Q: The target is an AraC family transcriptional regulator from Pseudomonas.

Target sequence: MAQLQQTVALAPASEPRKSATGGLSPQRERQVKLLILERLGESLEVTELARACSLSRSHFSRAFKCSTGLSPQDWIRKQRIARAKLLIQHTDMSLTQISLECGFCDQAHFCHMFTRSEGINPFAWRCQVMREPKTSRPRHVPF

Starting minibinder: PFELIEFFEEIIEMVEEDNDDGDDKDIAKRILGILKYFEKRLGGDPEFRRIFQRYMRRIKELLQN

A model of the two together, with the target as the first chain:
Amino acid sequence: MAQLQQTVALAPASEPRKSATGGLSPQRERQVKLLILERLGESLEVTELARACSLSRSHFSRAFKCSTGLSPQDWIRKQRIARAKLLIQHTDMSLTQISLECGFCDQAHFCHMFTRSEGINPFAWRCQVMREPKTSRPRHVPF
Amino acid sequence: PFELIEFFEEIIEMVEEDNDDGDDKDIAKRILGILKYFEKRLGGDPEFRRIFQRYMRRIKELLQN
């Protein structure tokens, strides 16, 4: 029964004890997202991000998830995979170069995380996307 | 390519919606840096080059205000 009181508070009220689960301010959210994107190819520690927001690590993680729906680690990984997909589709970079460019510690780790995210390894994924619309004009096949 | 576009659009909308004008120019400069990174890597594709240059122009206008 007591739990229903919390549900009832969907009406507005009260500022929902944001102090317990409150999100990042809009300014902090923008700044930390930009920091992540600027340094995505580097080692990123959650404690560094929390420090940039002047929050403890645990408080930052809760606030970030409240604001974005994902933990900081999951959000970073999502961005790294998204960047990797763009580099695979649109450059001639090797998968080793792409893994380092996107901040993975090595190609094996990259392949593992990519496969977990996309369902197939990045070599196969590259072949799949090359089969689709990149046809404006193939460079020249005869190598 | 849509994921990257959606991502930039979300960040730019956050900057355009903020009420703290003091931070707008810093945010805009940082977005511009990220766009330059992508233009350098992806700008060999004419479609991406056009898109990145359009967003970079939009950000430069924010810096002018």
């Amino acid at each position: 029964m007591a739990q229903l009181q919390q549900t009832v508070a969907l009406a507005p009220a009260s500022e929902p004890r944001k102090s317990a689960t409150g999100g990042l301010s809009p300014q902090r959210e923008r700044q930390v997202k930009l920091l992540i994107l600027e340094r995505l190819g580097e080692s990123l520690e959650v404690t560094e991000l929390a420090r940039a927001c002047s929050l403890s690590r645990s408080h930052f993680s809760r606030a970030f998830k409240c604001s974005t729906g994902l933990s900081p680690q999951d959000w970073i990984r999502k961005q790294r995979i998204a960047r990797a997909k763009l580099l695979i589709q649109h450059t001639d970079m090797s998968l080793t170069q792409i893994s380092l460019e996107c901040g993975f510690c090595d190609q094996a780790h990259f392949c593992h995380m990519f496969t977990r995210s996309e369902g197939i390894n990045p070599f196969a994924w590259r072949c799949q996307v090359m089969r689709e619309p990149k046809t404006s004009r193939p460079r020249h096949v005869p190598f | 390519p849509f994921e990257l576009i959606e991502f930039f659009e979300e960040i730019i909308e956050m900057v355009e919606e903020d009420n703290d004008d003091g931070d707008d120019k810093d945010i805009a400069k940082r977005i511009l840096g990220i766009l330059k990174y992508f233009e350098k890597r992806l700008g060999g594709d004419p479609e991406f080059r056009r898109i990145f240059q359009r967003y970079m122009r939009r950000i430069k206008e924010l810096l002018q205000n």

A: Nothing here is measured in a lab; every structure and outcome is a computed prediction.

Q: Would a binder with Ile31 to Glu and Ile34 to Lys be a stronger or weaker candidate?

A: Far weaker, the prediction says. In the binder's second helix, Ile31 grazes target Leu34, and Ile34 rests against target Leu37 and Glu38. The mutant has no reliable placement, probably because charges suit those leucines poorly.

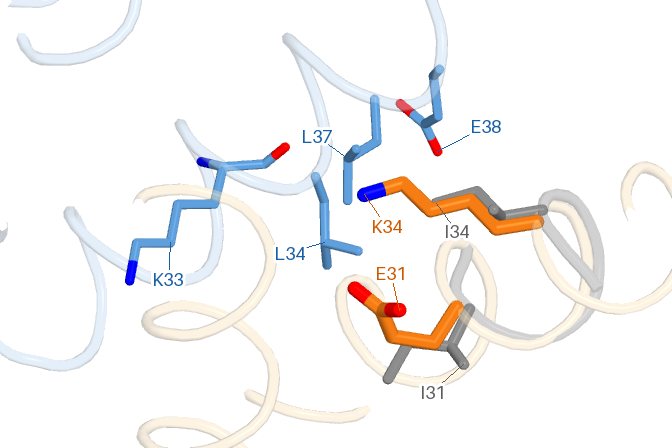
Ile31 to Glu and Ile34 to Lys near target Leu34, Leu37 and Glu38, with old side chains gray, new ones orange and the target blue. Dashes in these pictures mark polar contacts in a single prediction; some don't hold up in repeat predictions, and the text doesn't count them.

Q: Rate Asp23 to Gln with Phe38 to Leu.

A: Predicted to be neutral. Asp23 only brushes target Gln27 and Gln31, and glutamine brushes the latter. Leucine loses Phe38's contact with target Arg83, which seems dispensable here. The starting design remains the incumbent.

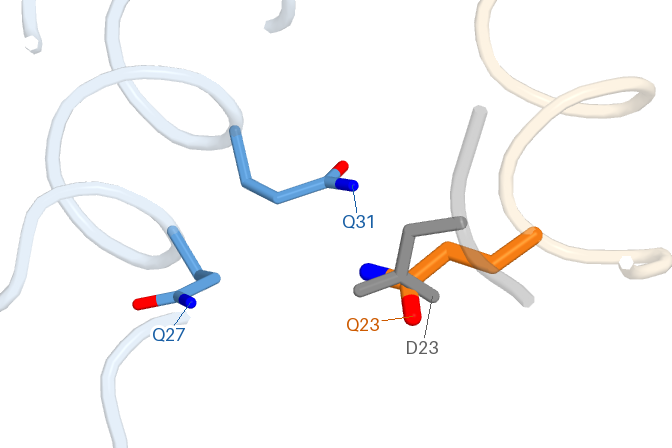
Asp23 to Gln beside target Gln27 and Gln31.

Q: With Phe38 to Tyr and Arg41 to Gln, is the binder stronger or weaker?

A: Neither; predicted binding is comparable. Tyrosine adds a hydrogen bond to target Arg83. Glutamine still lies against target Leu87 and replaces the salt bridge to target Glu101 with a hydrogen bond, so a charge may be optional there.

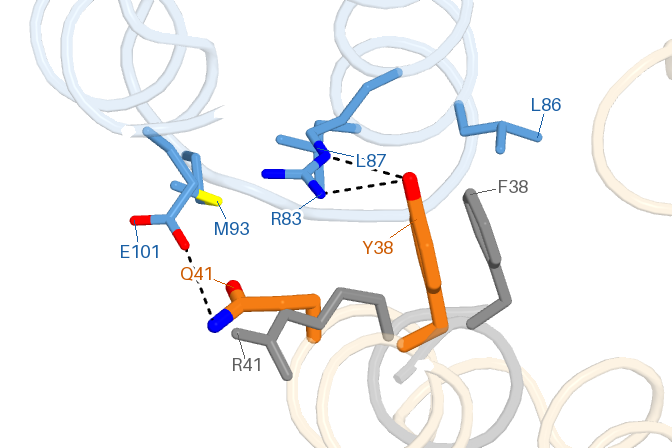
Phe38 to Tyr and Arg41 to Gln near target Arg83, Leu87 and Glu101.

Q: Does Asp18 to Gln leave binding intact?

A: Yes, essentially untouched in the prediction. Either side chain at this loop position only skims target Arg30.

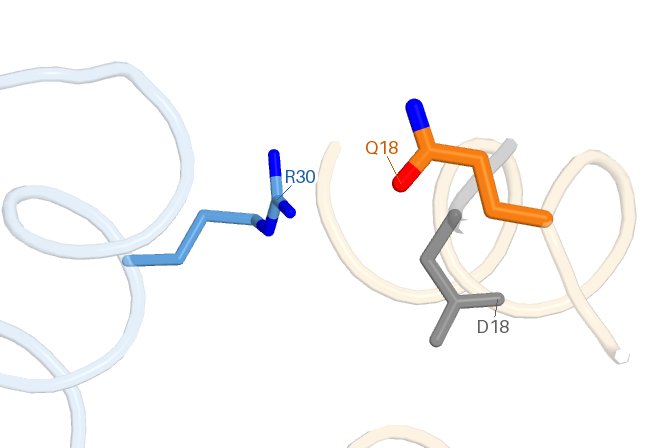
Asp18 to Gln beside target Arg30.

Q: Would Asp18 to Glu with Tyr37 to Leu make a stronger or weaker candidate?

A: Much weaker, as modelled. Glu18 gains a salt bridge to target Arg30, but the binder shifts. Tyr37 lies against target Arg83 and hydrogen-bonds to target Glu101, whereas the shorter leucine, lacking a hydroxyl, merely grazes target Glu38. That loss is the likelier cause.

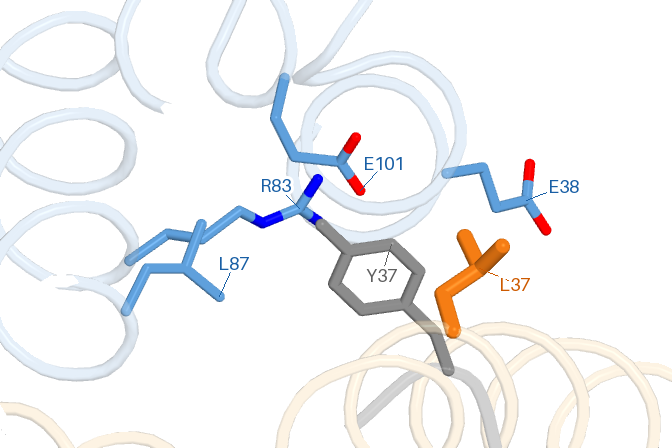
Tyr37 to Leu near target Glu38, Arg83 and Glu101.

Q: Rate Leu4 to Phe.

A: Predicted to be beneficial. This first-helix position keeps its contact with target Leu86, while binder Phe2 now meets that leucine too and binder Phe8 meets target Leu37. The larger ring may help seat the helix on these hydrophobic residues. This mutant becomes the incumbent.

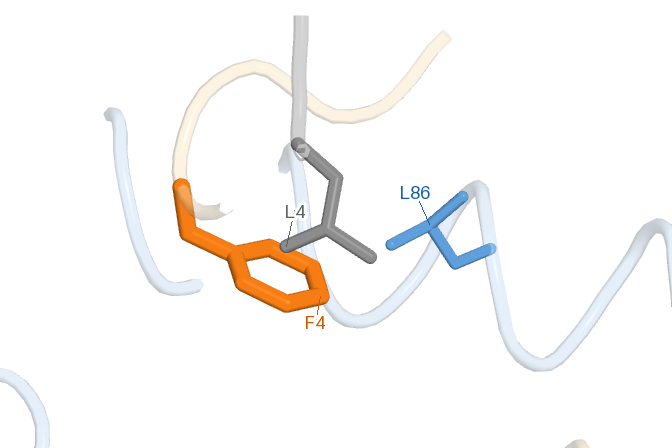
Leu4 to Phe beside target Leu86.

Q: With Asp45 to Thr and Arg54 to Asp, is the binder stronger or weaker?

A: Weaker, by prediction. Neither original residue, in a loop and the third helix respectively, holds the target steadily, and Thr45 only skims target His90. The contacts don't explain the drop.

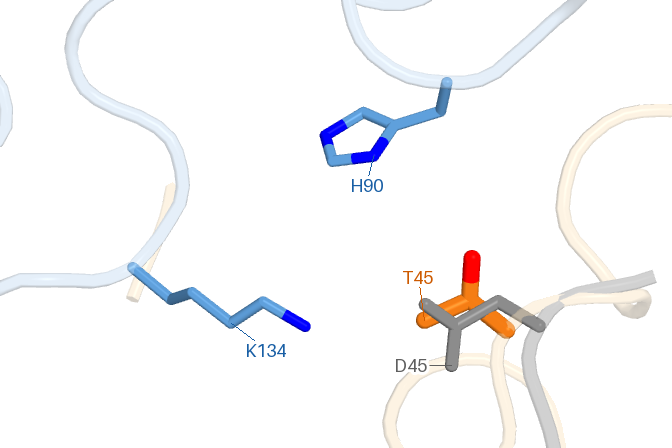
Asp45 to Thr near target His90 and Lys134.

Q: Does Phe38 to Tyr with Gly44 to Tyr leave binding intact?

A: No, predicted binding suffers. Tyr38 again hydrogen-bonds to target Arg83, but the binder moves and its Arg30 loses a hydrogen bond to target Gln31. Neither residue at 44 engages the target. Since Tyr38 is tolerated in an earlier pair, the loop may need glycine's flexibility.

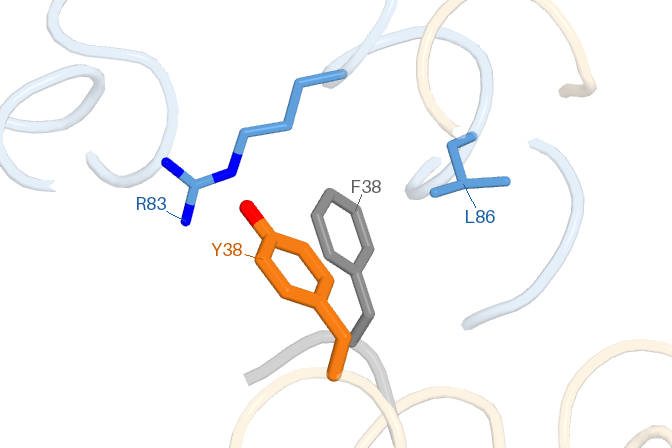
Phe38 to Tyr near target Arg83 and Leu86.

Q: Would Ile34 to Val with Tyr37 to Arg make a stronger or weaker candidate?

A: Far weaker, the prediction suggests. Valine still touches target Leu37 and Glu38. Arginine gives up tyrosine's hold on target Arg83 and Glu101, bonding instead to the backbone of target Glu38 as the binder shifts. A positive charge may sit badly near Arg83, though either mutation could contribute.

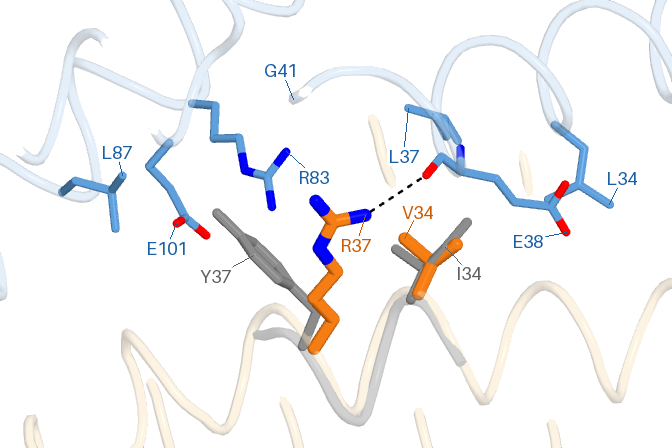
Ile34 to Val and Tyr37 to Arg near target Leu37, Glu38, Arg83 and Glu101.

Q: Rate Phe8 to Leu with Ile11 to Leu.

A: Harmful, as predicted binding goes. Leu11 keeps target Arg30 and adds target Leu34, but Leu8 loses the ring's contact with target Leu37. The binder shifts and its Phe7 leaves target Leu34, suggesting that the first helix depends on side-chain shape as well as greasiness.

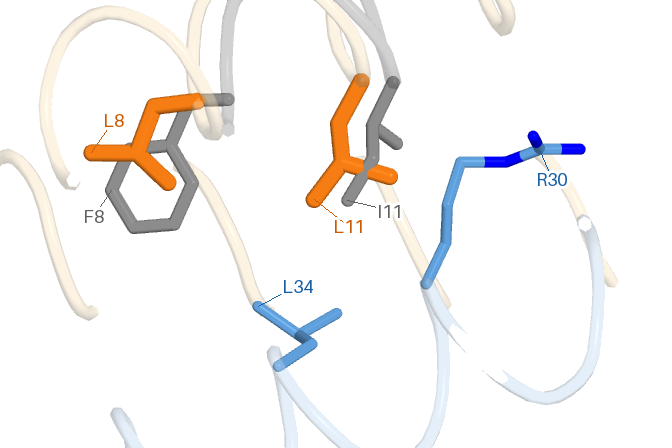
Phe8 to Leu and Ile11 to Leu near target Arg30 and Leu34.

Q: With Phe38 to Asp and Asp45 to Gln, is the binder stronger or weaker?

A: Much weaker, by prediction. Asp38 forms a salt bridge with target Arg83 and Gln45 reaches target His90, but binder Phe7 loses target Leu34 and binder Arg41 loses target Leu87. A small charged group may be a poor substitute for hydrophobic bulk at 38.

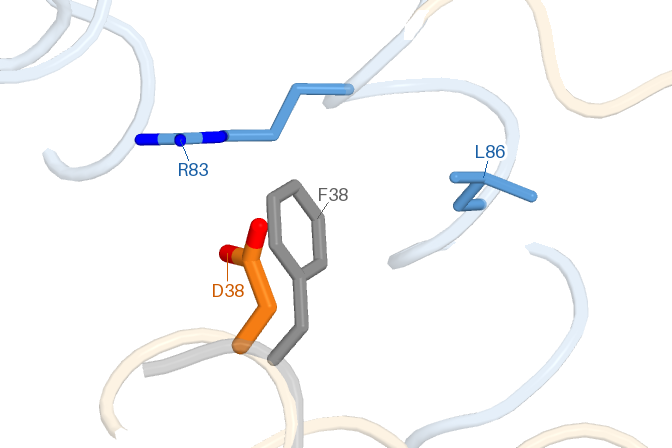
Phe38 to Asp near target Arg83 and Leu86.

Q: Does Arg30 to Leu with Leu42 to His leave binding intact?

A: No, predicted binding falls sharply, and the mutant cannot be placed with confidence. Binder Arg30 hydrogen-bonds to target Gln31 and forms a salt bridge with target Glu38; leucine can do neither. Leu42 only lightly meets the patch around target Leu86 and His90, but histidine may share the blame.

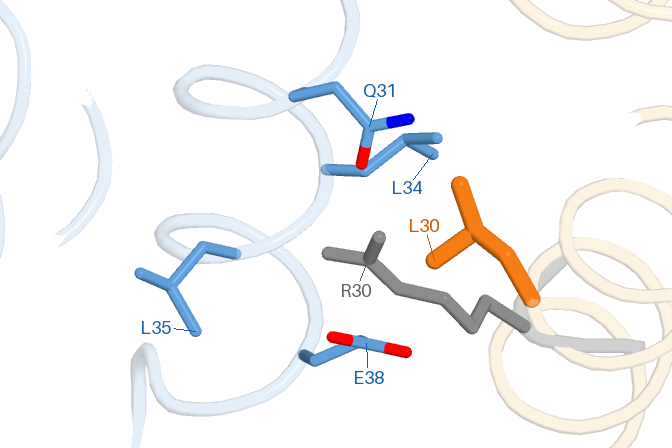
Arg30 to Leu near target Gln31, Leu34 and Glu38.

Q: Would Ile11 to Asp with Asp23 to Tyr make a stronger or weaker candidate?

A: Far weaker, as modelled. Asp11 adds a salt bridge to target Arg30, while Tyr23 trades a hydrogen bond to target Gln27 for contact with target Gln31. Binder Phe2, Glu3 and Phe7 each lose a contact, so the charge may unsettle the first helix's hydrophobic face.

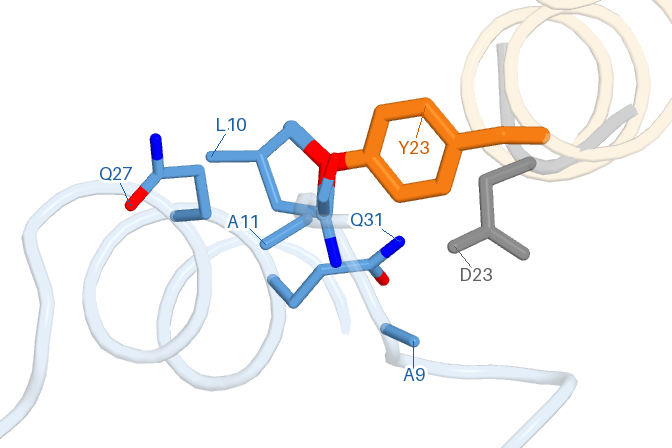
Asp23 to Tyr near target Gln27 and Gln31.

Q: Rate Ile34 to Val alone.

A: Predicted to be harmful. Valine keeps target Glu38 but loses target Leu37, and the binder shifts, its Ile27 leaving target Leu34. Isoleucine's extra carbon apparently helps fill this spot, so valine may also contribute to the earlier loss with Arg37.

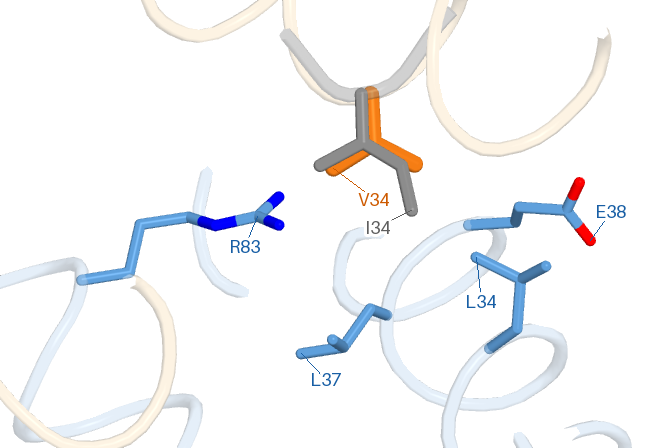
Ile34 to Val near target Leu34, Leu37 and Glu38.

Q: With Ala28 to Leu and Lys40 to Gly, is the binder stronger or weaker?

A: Stronger, by prediction, and the incumbent takes both. Neither second-helix position steadily touches the target before or after, and binder Glu3 even loses a salt bridge to target Lys78. The contacts leave this gain unexplained.

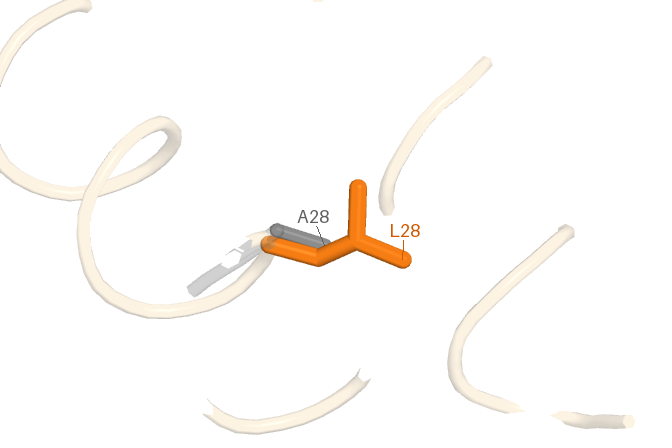
Ala28 to Leu, with no target residue close enough to draw.

Q: Does Phe8 to Tyr leave binding intact?

A: No, it impairs predicted binding. Phe8 touches target Leu34 and Leu37; tyrosine keeps only Leu37. The binder shifts, and its Phe7 loses target Arg30, Lys33 and Leu34. Despite a new salt bridge from binder Glu3 to target Lys85, the hydroxyl seems ill suited to this snug, nonpolar site.

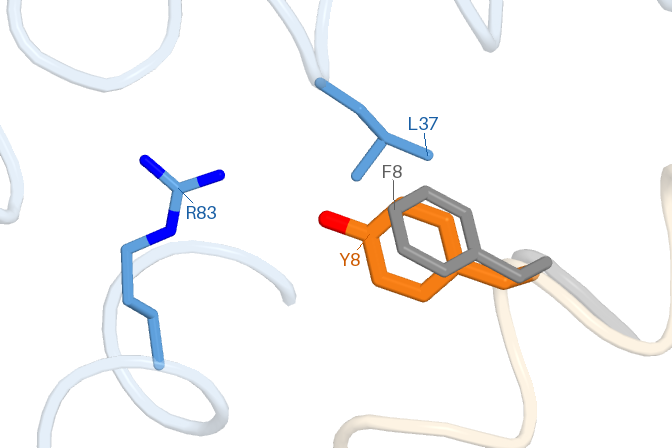
Phe8 to Tyr near target Leu37 and Arg83.

Q: Would Phe2 to Leu with Ile27 to Asp make a stronger or weaker candidate?

A: Stronger, the prediction says, and both join the incumbent. Leu2, near the chain's start, keeps target Leu86. Asp27 drops target Gln31 but stays against target Leu34, which binder Arg30 now touches too. Aspartate might help position that arginine, but neither mutation can be credited separately.

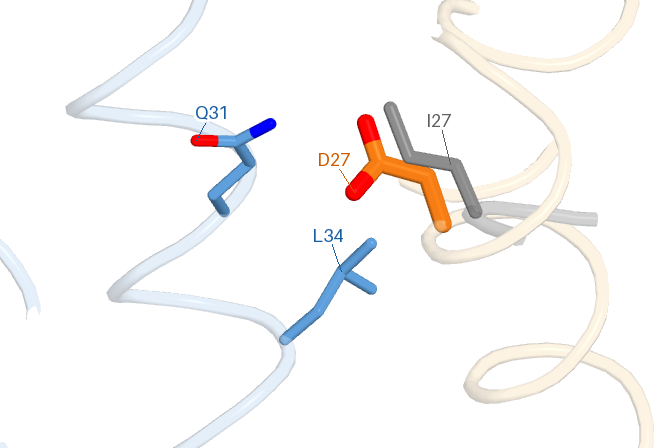
Ile27 to Asp near target Gln31 and Leu34.

Q: Rate Ile11 to Phe with Phe48 to His.

A: Predicted to be very harmful. Phe11 keeps target Arg30 but loses target Leu34, and binder Met14 comes off that arginine. In the third helix, His48 still meets target His90, with a more polar ring. Crowding at 11 or lost hydrophobicity at 48 could be responsible.

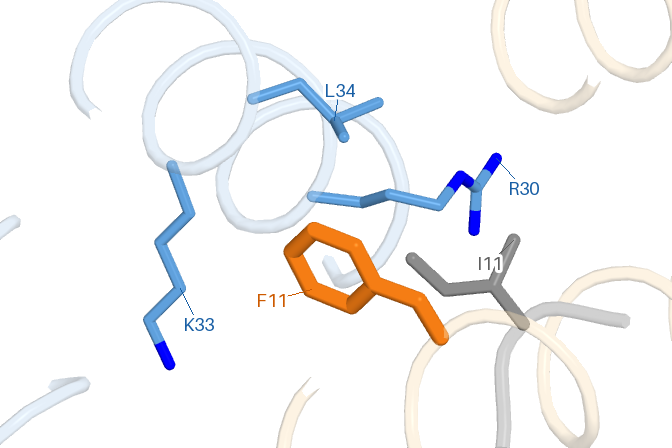
Ile11 to Phe near target Arg30, Lys33 and Leu34.

Q: With Phe38 to Trp and Arg41 to Trp, is the binder stronger or weaker?

A: Neither; predicted binding is comparable, so the incumbent stays. Trp38 extends from target Arg83 to Leu86 and Leu87. Trp41 keeps target Leu87, adds target Met93 and swaps the salt bridge to target Glu101 for a hydrogen bond. The site seems to have room for bulk without rewarding it.

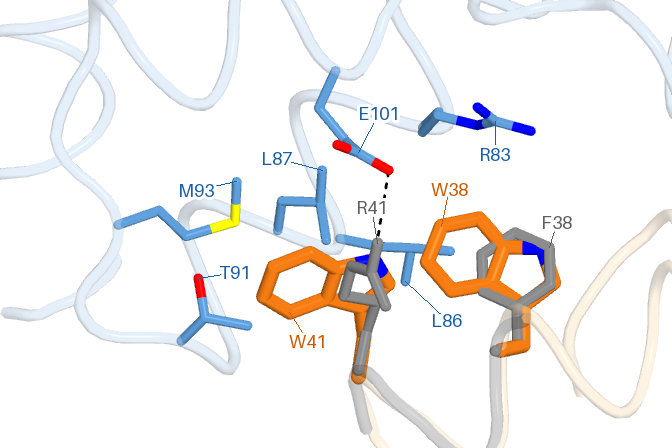
Phe38 to Trp and Arg41 to Trp near target Arg83, Leu86, Leu87, Met93 and Glu101.

Q: Which design is best overall?

A: The incumbent carrying Phe2 to Leu, Leu4 to Phe, Ile27 to Asp, Ala28 to Leu and Lys40 to Gly. Its interface is confidently modelled, and its predicted binding is far better than the start's.

Final sequence: PLEFIEFFEEIIEMVEEDNDDGDDKDDLKRILGILKYFEGRLGGDPEFRRIFQRYMRRIKELLQN

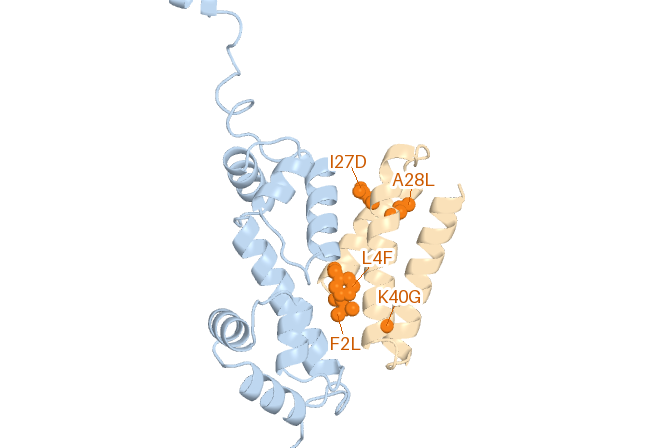
The final complex, with the target pale blue, the binder pale orange and side chains differing from the start as orange spheres.

Q: What does this target want from a binder?

A: The predictions favor close-fitting hydrophobic side chains over target Leu34, Leu37 and the stem of Arg30, supplied by binder Phe7, Phe8, Ile11, Met14, Ile31 and Ile34. Single mutations support phenylalanine at 4 and 8 and isoleucine at 34. Binder Leu2 and Phe48 cover target Leu86 and His90.

Paired mutations suggest keeping binder Arg30 for target Glu38, and binder Tyr37 for target Arg83 and Glu101. Binder position 38 appears to accept various sizeable uncharged residues, and 41 various side chains that can hydrogen-bond to target Glu101.

The predictions argue against shrinking binder Ile34, adding a hydroxyl at 8 and, less certainly, replacing Gly44 or putting charges at 11, 31, 34 or 38. A new salt bridge does not rescue mutants that give up hydrophobic contacts.